User: The target is the ribonuclease P protein component from Taylorella, and the binder is an antibody Fv.

Target: MLSNEESSFSKRVRLLNPSEFDQVFKKRMIKRGVFLTLHYSKNDFDYPRLGLVIAKKFFKKAVQRNAIKRILREEFRVRKLQLSSNDYVFRAHKALPPMTLTELKRITKTDVLDLFNRIERNDK

Starting design: VH: QVQLQESGAELMKPGASVKLSCKTSGYTSKLPVIEWLKQRPGHGLEWVGEITIAFSLAKYNEKFKGRATFTADTSSNMAYMQLSSLTTEDSAIYYCAREPEDYPGVFAYWGQGTSVTVSS VL: DIVMTQSPSSLSVSAGEKVTLSCKSSQSLLDEELGINFLAWYQQKPGQAPKLLIYGASDRYSGVPDRFTGSGSGTDFTLTISSVQAEDLAVYYCQNYGSEVFTFGAGTKLELK

Structure prediction before any mutation:
């Protein structure tokens, strides 16, 4: 069980098409963080899924967007056995002031950890 | 319960600087963002900007950039707004506010407001 | 910046009457991706801070009475008070929160006759 789920952050646990994203957004279940919003909706699976929307209008450089996405996927991966069977979408809602990539990664990780912690409290 | 306590009224002369404070408590997020707003009689509300206390990460409305400066003290959960080069147009009530946990972009929790009066 | 225009600037009504307040934005507040209108309404009584009434154009904030109804989409929005009560005497503000800079209307003052 752990080895199968652990070895694959595959298409199975990712939201891929616009209609999947729309289904999450229309439920309007949202937690707002510093620069991320976490949208969520109960799904019909026995496992959580992840979608990411890190728009170029907020983060112009691909290295920034990719760093944010990598952190979000990793924090989801380490938590997926504890997460409820929801579809989770992280969306950037504002730009940040200029900073180093190291600082961006730190803020991103802190923001996503706070968002997941608030979701876990609400599920209980 | 989220609470915001602001500093007391200020009487100022043109050209001076003033520093207003806002203490926040009673929240579930470890990353409070403090919003600052200005309300002049007859002019409604203006958003001055915001600060994320834990990171001292400030964002300003361009109208106030260079005149408003946000700082924070994470250990005391304090946010500060300094206004410099005051004019009579800065006479207003200044609020600090916070968003609700579940309704982003709106202001559910407000301080009591700080009156700043600038007169010659 | 998105300009928010409220009308009328003031309104006198009798208790129990239905009141309709208008708010117009210079640009659409509809987020097409989310299907949400980023428009809020606030009530402010003399000597008090504003209180959040409506978010998302039509969603009542916790504890807000049913007589307050928000409606509209895009650039045209309405706050309706179905039966005005004495405690509803206040200034009402609309807010854009769909852009990087939050902007407010100039307010509508509601008074009883």
């Amino acid at each position: 069980m752990l080895s199968n789920e652990e070895s694959s952050f595959s298409k199975r646990v990712r939201l891929l098409n616009p209609s999947e994203f729309d289904q999450v957004f229309k439920k309007r279940m949202i937690k707002r963080g510093v620069f991320l919003t976490l949208h969520y909706s109960k799904n019909d699976f026995d496992y959580p899924r992840l979608g990411l929307v890190i728009a170029k209008k907020f983060f112009k450089k691909a290295v920034q967007r990719n760093a944010i996405k990598r952190i979000l996927r990793e924090e989801f991966r380490v938590r997926k056995l504890q997460l409820s069977s929801n579809d989770y979408v992280f969306r950037a809602h504002k730009a940040l002031p200029p900073m180093t990539l190291t600082e961006l990664k730190r803020i991103t990780k802190t923001d996503v950890l706070d968002l997941f912690n608030r979701i876990e409290r609400n599920d209980k | 319960q989220v609470q915001l306590q602001e500093s007391g009224a200020e009487l100022m002369k043109p050209g001076a600087s003033v520093k207003l404070s806002c203490k926040t408590s009673g929240y579930t997020s470890k990353l409070p963002v403090i919003e600052w707003l200005k309300q002049r009689p007859g002019h409604g509300l203006e958003w001055v900007g915001e600060i994320t206390i834990a990171f001292s990460l400030a964002k300003y409305n361009e109208k106030f950039k260079g005149r408003a400066t946000f700082t924070a003290d994470t250990s005391s959960n304090m946010a500060y707004m300094q206004l410099s080069s005051l004019t009579t147009e800065d006479s207003a009530i200044y609020y600090c506010a916070r968003e609700p946990e579940d309704y982003p972009g709106v202001f559910a929790y407000w301080g009591q407001g700080t009156s700043v009066t600038v007169s010659s | 910046d998105i300009v928010m225009t409220q009308s009328p600037s003031s309104l006198s009504v009798s208790a129990g009457e239905k009141v309709t307040l208008s708010c117009k934005s210079s640009q659409s507040l509809l987020d097409e991706e989310l299907g949400i209108n980023f428009l809020a309404w606030y009530q402010q009584k003399p000597g008090q801070a504003p209180k959040l009434l409506i978010y998302g154009a039509s969603d009542r904030y916790s504890g807000v009475p049913d007589r307050f109804t928000g409606s509209g989409s895009g650039t045209d929005f309405t706050l309706t008070i179905s039966s005005v009560q004495a405690e509803d005497l206040a200034v009402y503000y609309c807010q854009n929160y769909g852009s990087e800079v939050f902007t407010f209307g100039a307010g509508t003052k509601l008074e009883l006759k």

How does this design sit on the target?

Expert: Every structure and outcome here is computed, not measured. Numbering is sequential along each chain, with H: and L: marking the heavy and light chains and target residues unprefixed.

H:L31 rests against V34, T110 and D114, and H:F55 against helix residues R106, I107 and T110. In CDR-H3, H:E99, H:E101 and H:D102 form salt bridges with R32, R118 and K31, respectively. L:L34 lies against F25, H39 and R91, while L:D59 pairs with R28.

User: In the first round, would H:L31I be a step backward?

Expert: Yes, predicted binding worsens. Isoleucine touches V34, T110 and D114 just as leucine does, so the contacts don't explain the loss. The starting design remains the baseline, the best so far, on which each round builds.

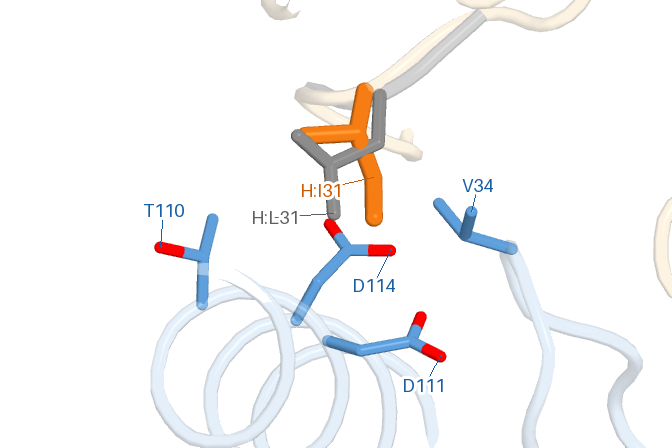
H:L31I beside V34, T110, D111 and D114, with the old side chain gray, the new one orange and target residues blue. Each close-up shows one of several predicted models, with close polar atoms joined by dashes; some don't hold up in repeat predictions, and the text doesn't count them.

User: What's H:P104A likely to do to binding?

Expert: Likely diminish it. This CDR-H3 proline lies against strand residues I30 and R32, whereas alanine reaches only R32. The ring may supply both contact surface and loop rigidity.

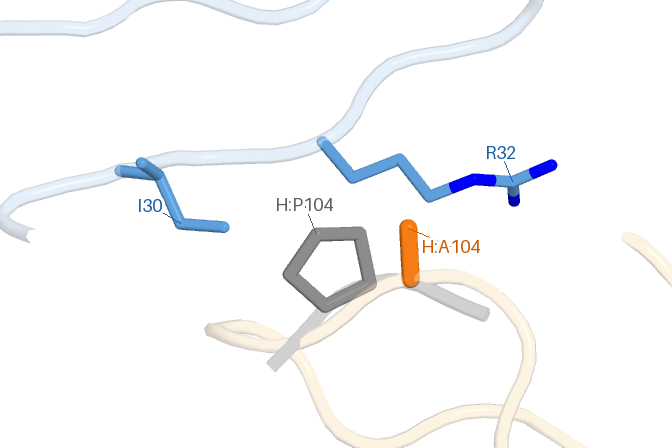
H:P104A beside target I30 and R32.

User: Is binding worse or better with H:L31N + H:E50K + H:P104A?

Expert: Far worse, in the prediction. The variant has no reliable placement, so its contacts are unknown. Plausibly, asparagine suits hydrophobic V34 poorly, and lysine repels K94, the salt-bridge partner of H:E50. H:P104A already hurts alone.

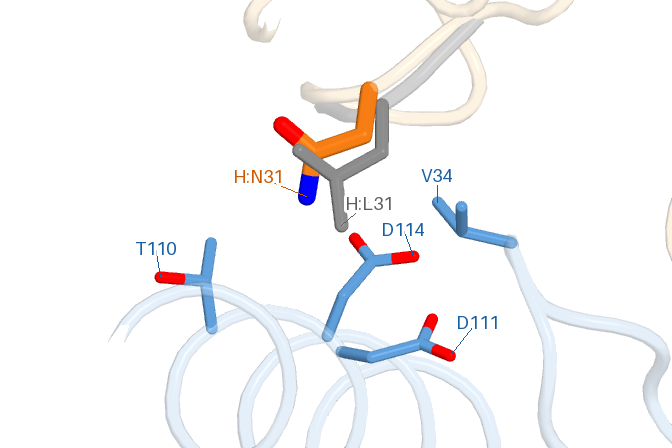
H:L31N, overlaid on the earlier design's pose, near target V34, T110, D111 and D114.

User: Is binding gained or reduced with L:D31E + L:I36F?

Expert: Neither; it's predicted to be about unchanged. L:D31 only grazes R91, while the longer glutamate forms a salt bridge with K57. However, L:F36 gives up isoleucine's contact with R28, and H:P104 comes off R32. These changes may cancel, and neither edit is kept.

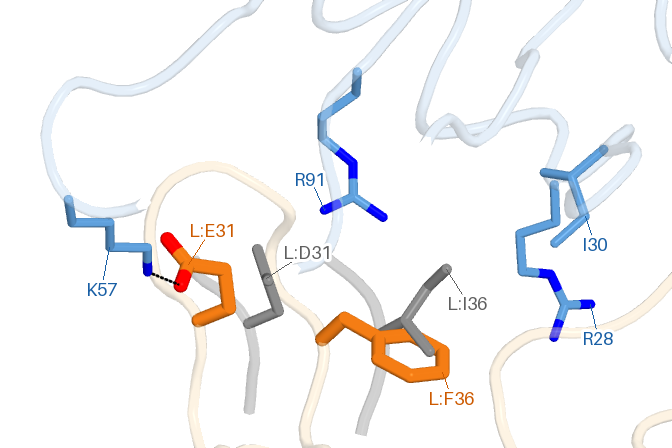
L:D31E + L:I36F with target R28, I30, K57 and R91.

User: Would H:S29T + H:E101F + H:P104T be predicted to bind weaker than the baseline, or stronger?

Expert: Much weaker, most likely. The original residues provide a hydrogen bond to D114, a salt bridge to R118 and packing against I30 and R32. Phenylalanine cannot keep that bridge, but without a trustworthy structure no single edit can be blamed.

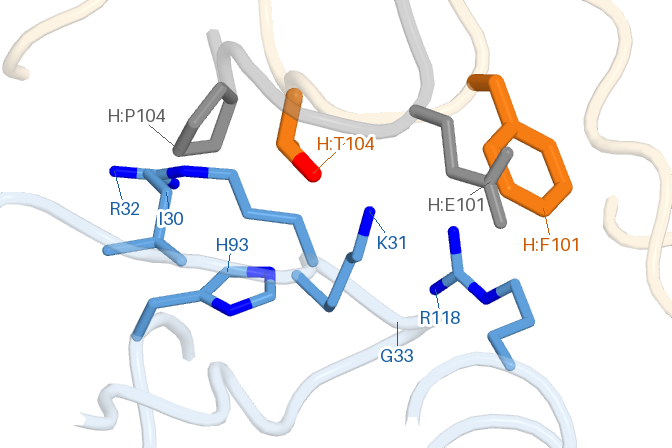
H:E101F + H:P104T with target I30, K31, R32, G33, H93 and R118.

User: Would H:S29D + H:F55P + L:G35K set the binder back?

Expert: Yes, predicted binding worsens sharply, and the binding geometry is uncertain. Aspartate may repel D114, proline removes the aromatic ring that covers the helix, and lysine puts positive charge where glycine's backbone bonds to R28.

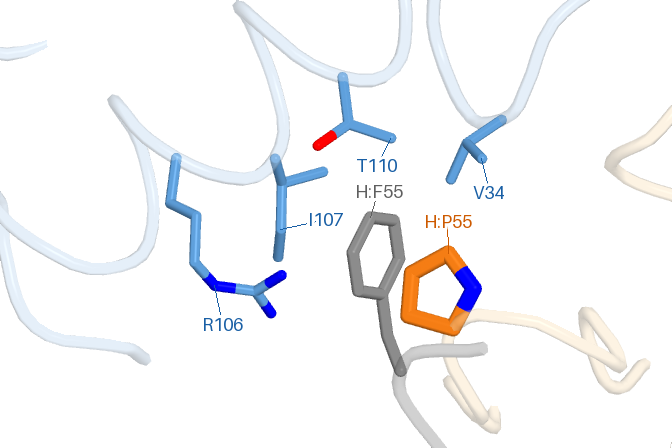
H:F55P with target V34, R106, I107 and T110.

User: What's L:E33L likely to do?

Expert: It's predicted to enhance binding. In CDR-L1, glutamate only skims D22, F25, V53 and R91, while leucine settles against F25 and V53. That hydrophobic patch appears to prefer a nonpolar partner. This becomes the baseline.

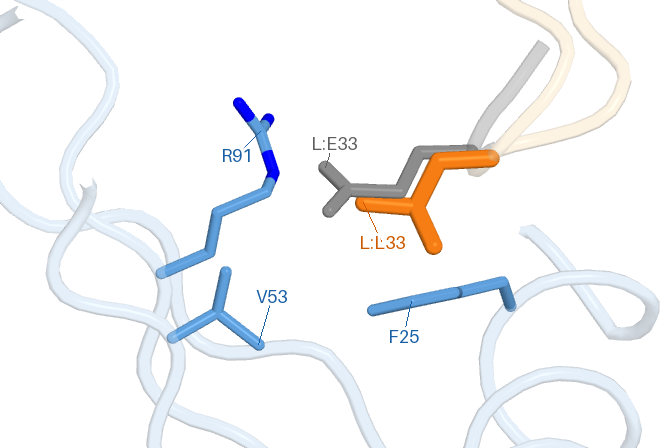
L:E33L beside target F25, V53 and R91.

User: Is binding worse or better with H:A54Y?

Expert: Neither; computed binding is about the same. Alanine has no stable contact and tyrosine reaches T110, but H:E101 loses its salt bridge to R118, perhaps offsetting the gain. The edit is dropped.

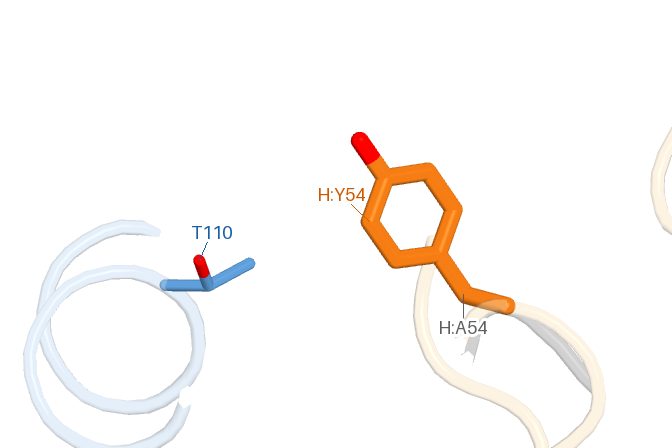
H:A54Y beside target T110.

User: Is binding gained or reduced with H:L31E + H:Y103W + L:L33K?

Expert: Greatly reduced, by prediction, with no dependable structure to inspect. Two packing leucines become charged: glutamate may repel D114, and lysine probably suits F25 and V53 poorly. H:Y103 only brushes I30 in the baseline, and tryptophan's effect is unclear.

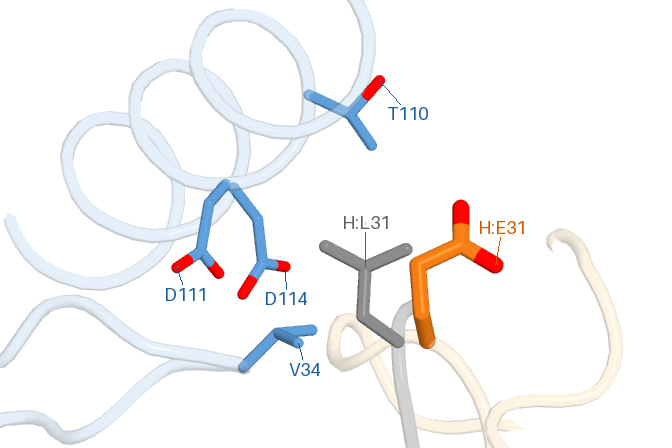
H:L31E with target V34, T110, D111 and D114.

User: Would H:V33I + H:D102N + L:S99T be expected to bind weaker or stronger?

Expert: Stronger, most likely. H:I33 reaches V34, which the shorter valine doesn't hold. H:N102 trades the K31 salt bridge for packing against I30, and neither L:S99 nor L:T99 engages the target steadily. H:E99 and H:P100 gain backbone hydrogen bonds to R32, while H:P104 exchanges I30 for H93. CDR-H3 may be better seated, though no edit can take sole credit. All three join the baseline.

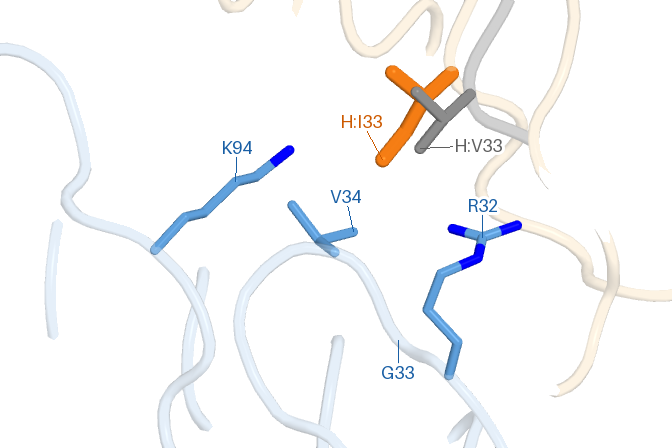
H:V33I with target R32, G33, V34 and K94.

User: Would H:S29R + H:Y103L be a step backward?

Expert: Yes, a large one in modelled binding. Arginine replaces serine's hydrogen bond to D114 with a salt bridge, but sits close to the likewise positive R118. Leucine loses the I30 packing that H:Y103 now makes. The backbone bonds from H:K30 to D114 and H:E99 to R32 also go, as does the H:I33 contact with V34. Repulsion and lost contacts seem to outweigh the new bridge.

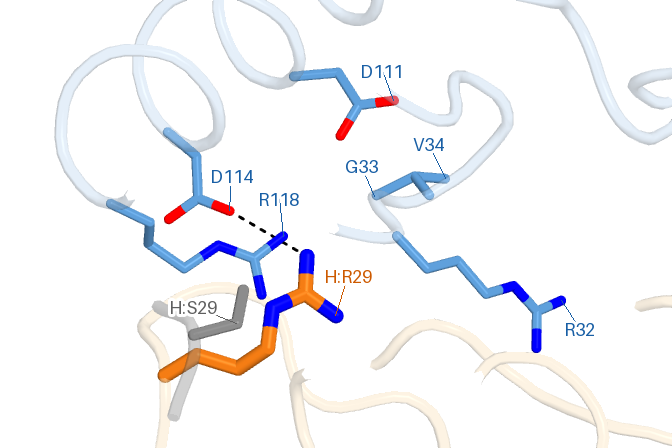
H:S29R with target R32, G33, V34, D111, D114 and R118.

User: What's H:T52V + H:F55S likely to do to binding?

Expert: Likely diminish it greatly. Valine keeps threonine's contact with V34, but serine loses phenylalanine's hold on R106, I107 and T110. H:I33 also leaves V34, and H:N102 leaves I30. The missing ring is a plausible cause, though it isn't tested alone.

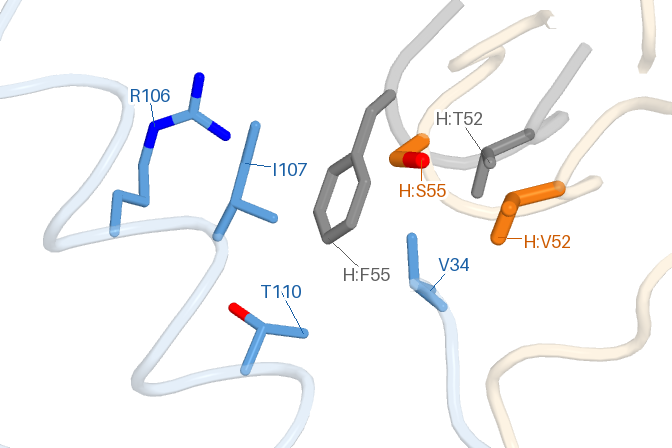
H:T52V + H:F55S with target V34, R106, I107 and T110.

User: Is binding worse or better with H:T28K + H:A58P + H:E99Q?

Expert: It's predicted to be worse. The first two positions make only glancing contact in both baseline and variant. Glutamine still touches and hydrogen-bonds R32 but cannot form a salt bridge, so charge may matter here. Other contacts shift both ways: for example, H:P100 loses its backbone bond to R32, while L:G35 regains one to R28.

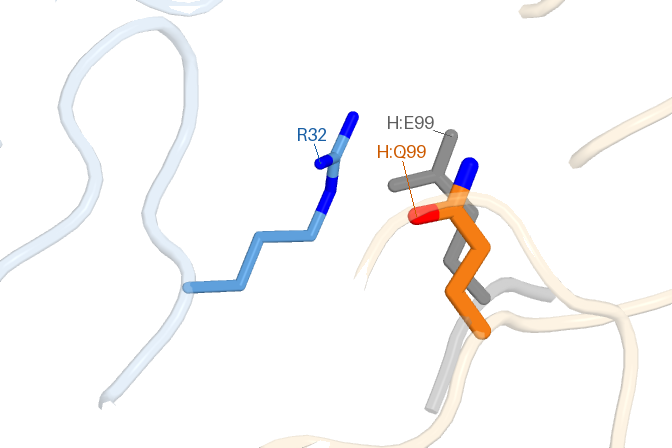
H:E99Q beside target R32.

User: Is binding gained or reduced with H:V106I + L:I36E?

Expert: Gained, in the prediction. L:I36 by now only grazes R28, whereas glutamate forms a salt bridge with this loop arginine. L:L33 also picks up R91. Neither H:V106 nor H:I106 has a lasting target contact, so the bridge is the likelier explanation, though an indirect effect is possible. Both edits enter the baseline.

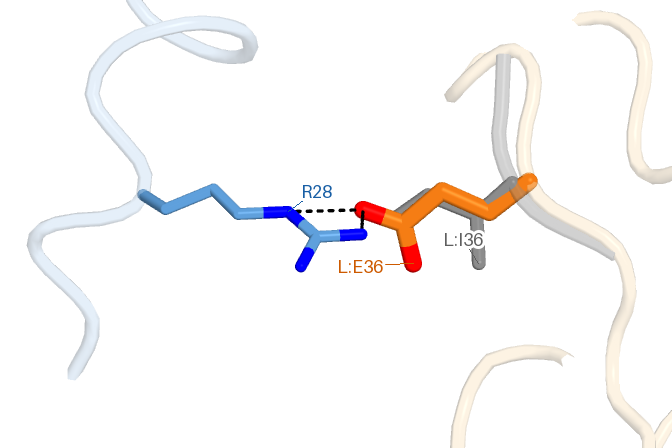
L:I36E beside target R28.

User: Would the H:L31F variant be predicted to bind weaker than that baseline, or stronger?

Expert: Weaker, most likely. Phenylalanine still meets V34, T110 and D114, but neighbouring H:K30 loses its backbone hydrogen bond to D114. Since isoleucine also does worse, the site seems to favor leucine's shape over hydrophobicity alone.

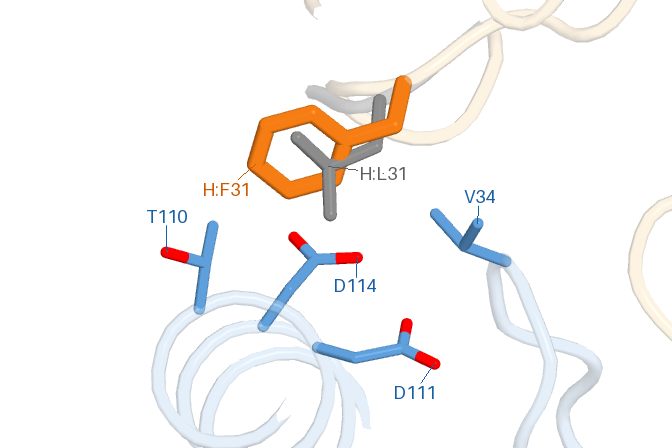
H:L31F with target V34, T110, D111 and D114.

User: Would H:P104V + L:Y55D + L:E100D be a step backward?

Expert: Yes, binding is expected to worsen. Valine keeps proline's contacts with R32 and H93, and the framework edit L:Y55D removes only a faint touch on R28. L:E100 lies against F58 and K94 and hydrogen-bonds the A95 backbone, all of which the shorter aspartate scarcely reaches. H:Y103 gains a backbone bond to R32, but H:E101 loses one to R118, H:L57 leaves M99 and H:N102 leaves I30. Lost reach may contribute, though the edits can't be separated.

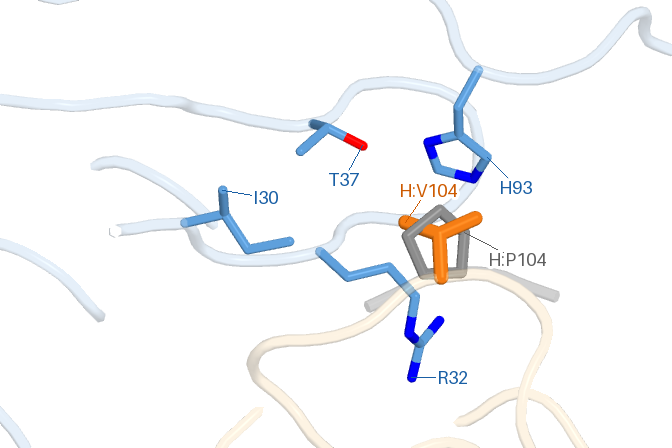
H:P104V with target I30, R32, T37 and H93.

User: Which design comes out best overall?

Expert: The one carrying H:V33I + H:D102N + H:V106I + L:E33L + L:I36E + L:S99T. It is predicted to bind far better than the start, with a confidently modelled interface.

Final design: VH: QVQLQESGAELMKPGASVKLSCKTSGYTSKLPIIEWLKQRPGHGLEWVGEITIAFSLAKYNEKFKGRATFTADTSSNMAYMQLSSLTTEDSAIYYCAREPENYPGIFAYWGQGTSVTVSS VL: DIVMTQSPSSLSVSAGEKVTLSCKSSQSLLDELLGENFLAWYQQKPGQAPKLLIYGASDRYSGVPDRFTGSGSGTDFTLTISSVQAEDLAVYYCQNYGTEVFTFGAGTKLELK

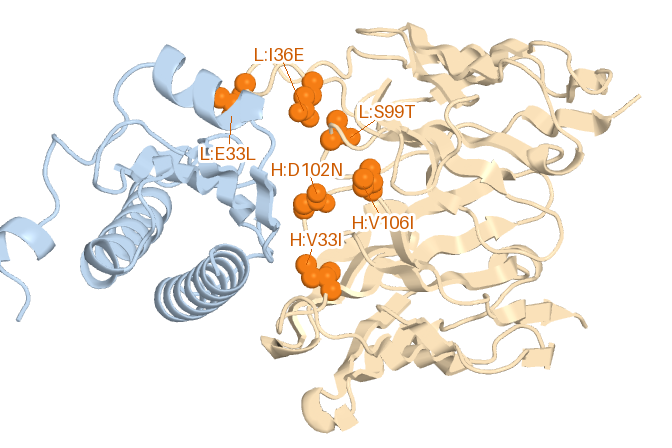
The final complex, with the target pale blue, the binder pale orange and side chains that differ from the start as orange spheres.

User: So what does this target want from a binder?

Expert: The predictions favor fitted nonpolar side chains: leucine at H:31 against V34 and the helix, phenylalanine at H:55 along that helix, and leucines at L:33 and L:34 around F25. Isoleucine at H:33 may help too. They also favor acids facing basic residues, with H:E99 at R32, H:E50 at K94, and L:E36 and L:D59 at R28. The best design keeps a small hydrogen-bonding serine at H:29, proline at H:104, glutamate's reach at L:100 and the CDR-H3 backbone bonded to R32.

They disfavor reshaping H:L31, shrinking H:F55 or H:P104, putting charges on hydrophobic patches and bringing like charges together, though much of this rests on combined edits. An added salt bridge or larger side chain may gain nothing if neighbouring contacts are lost.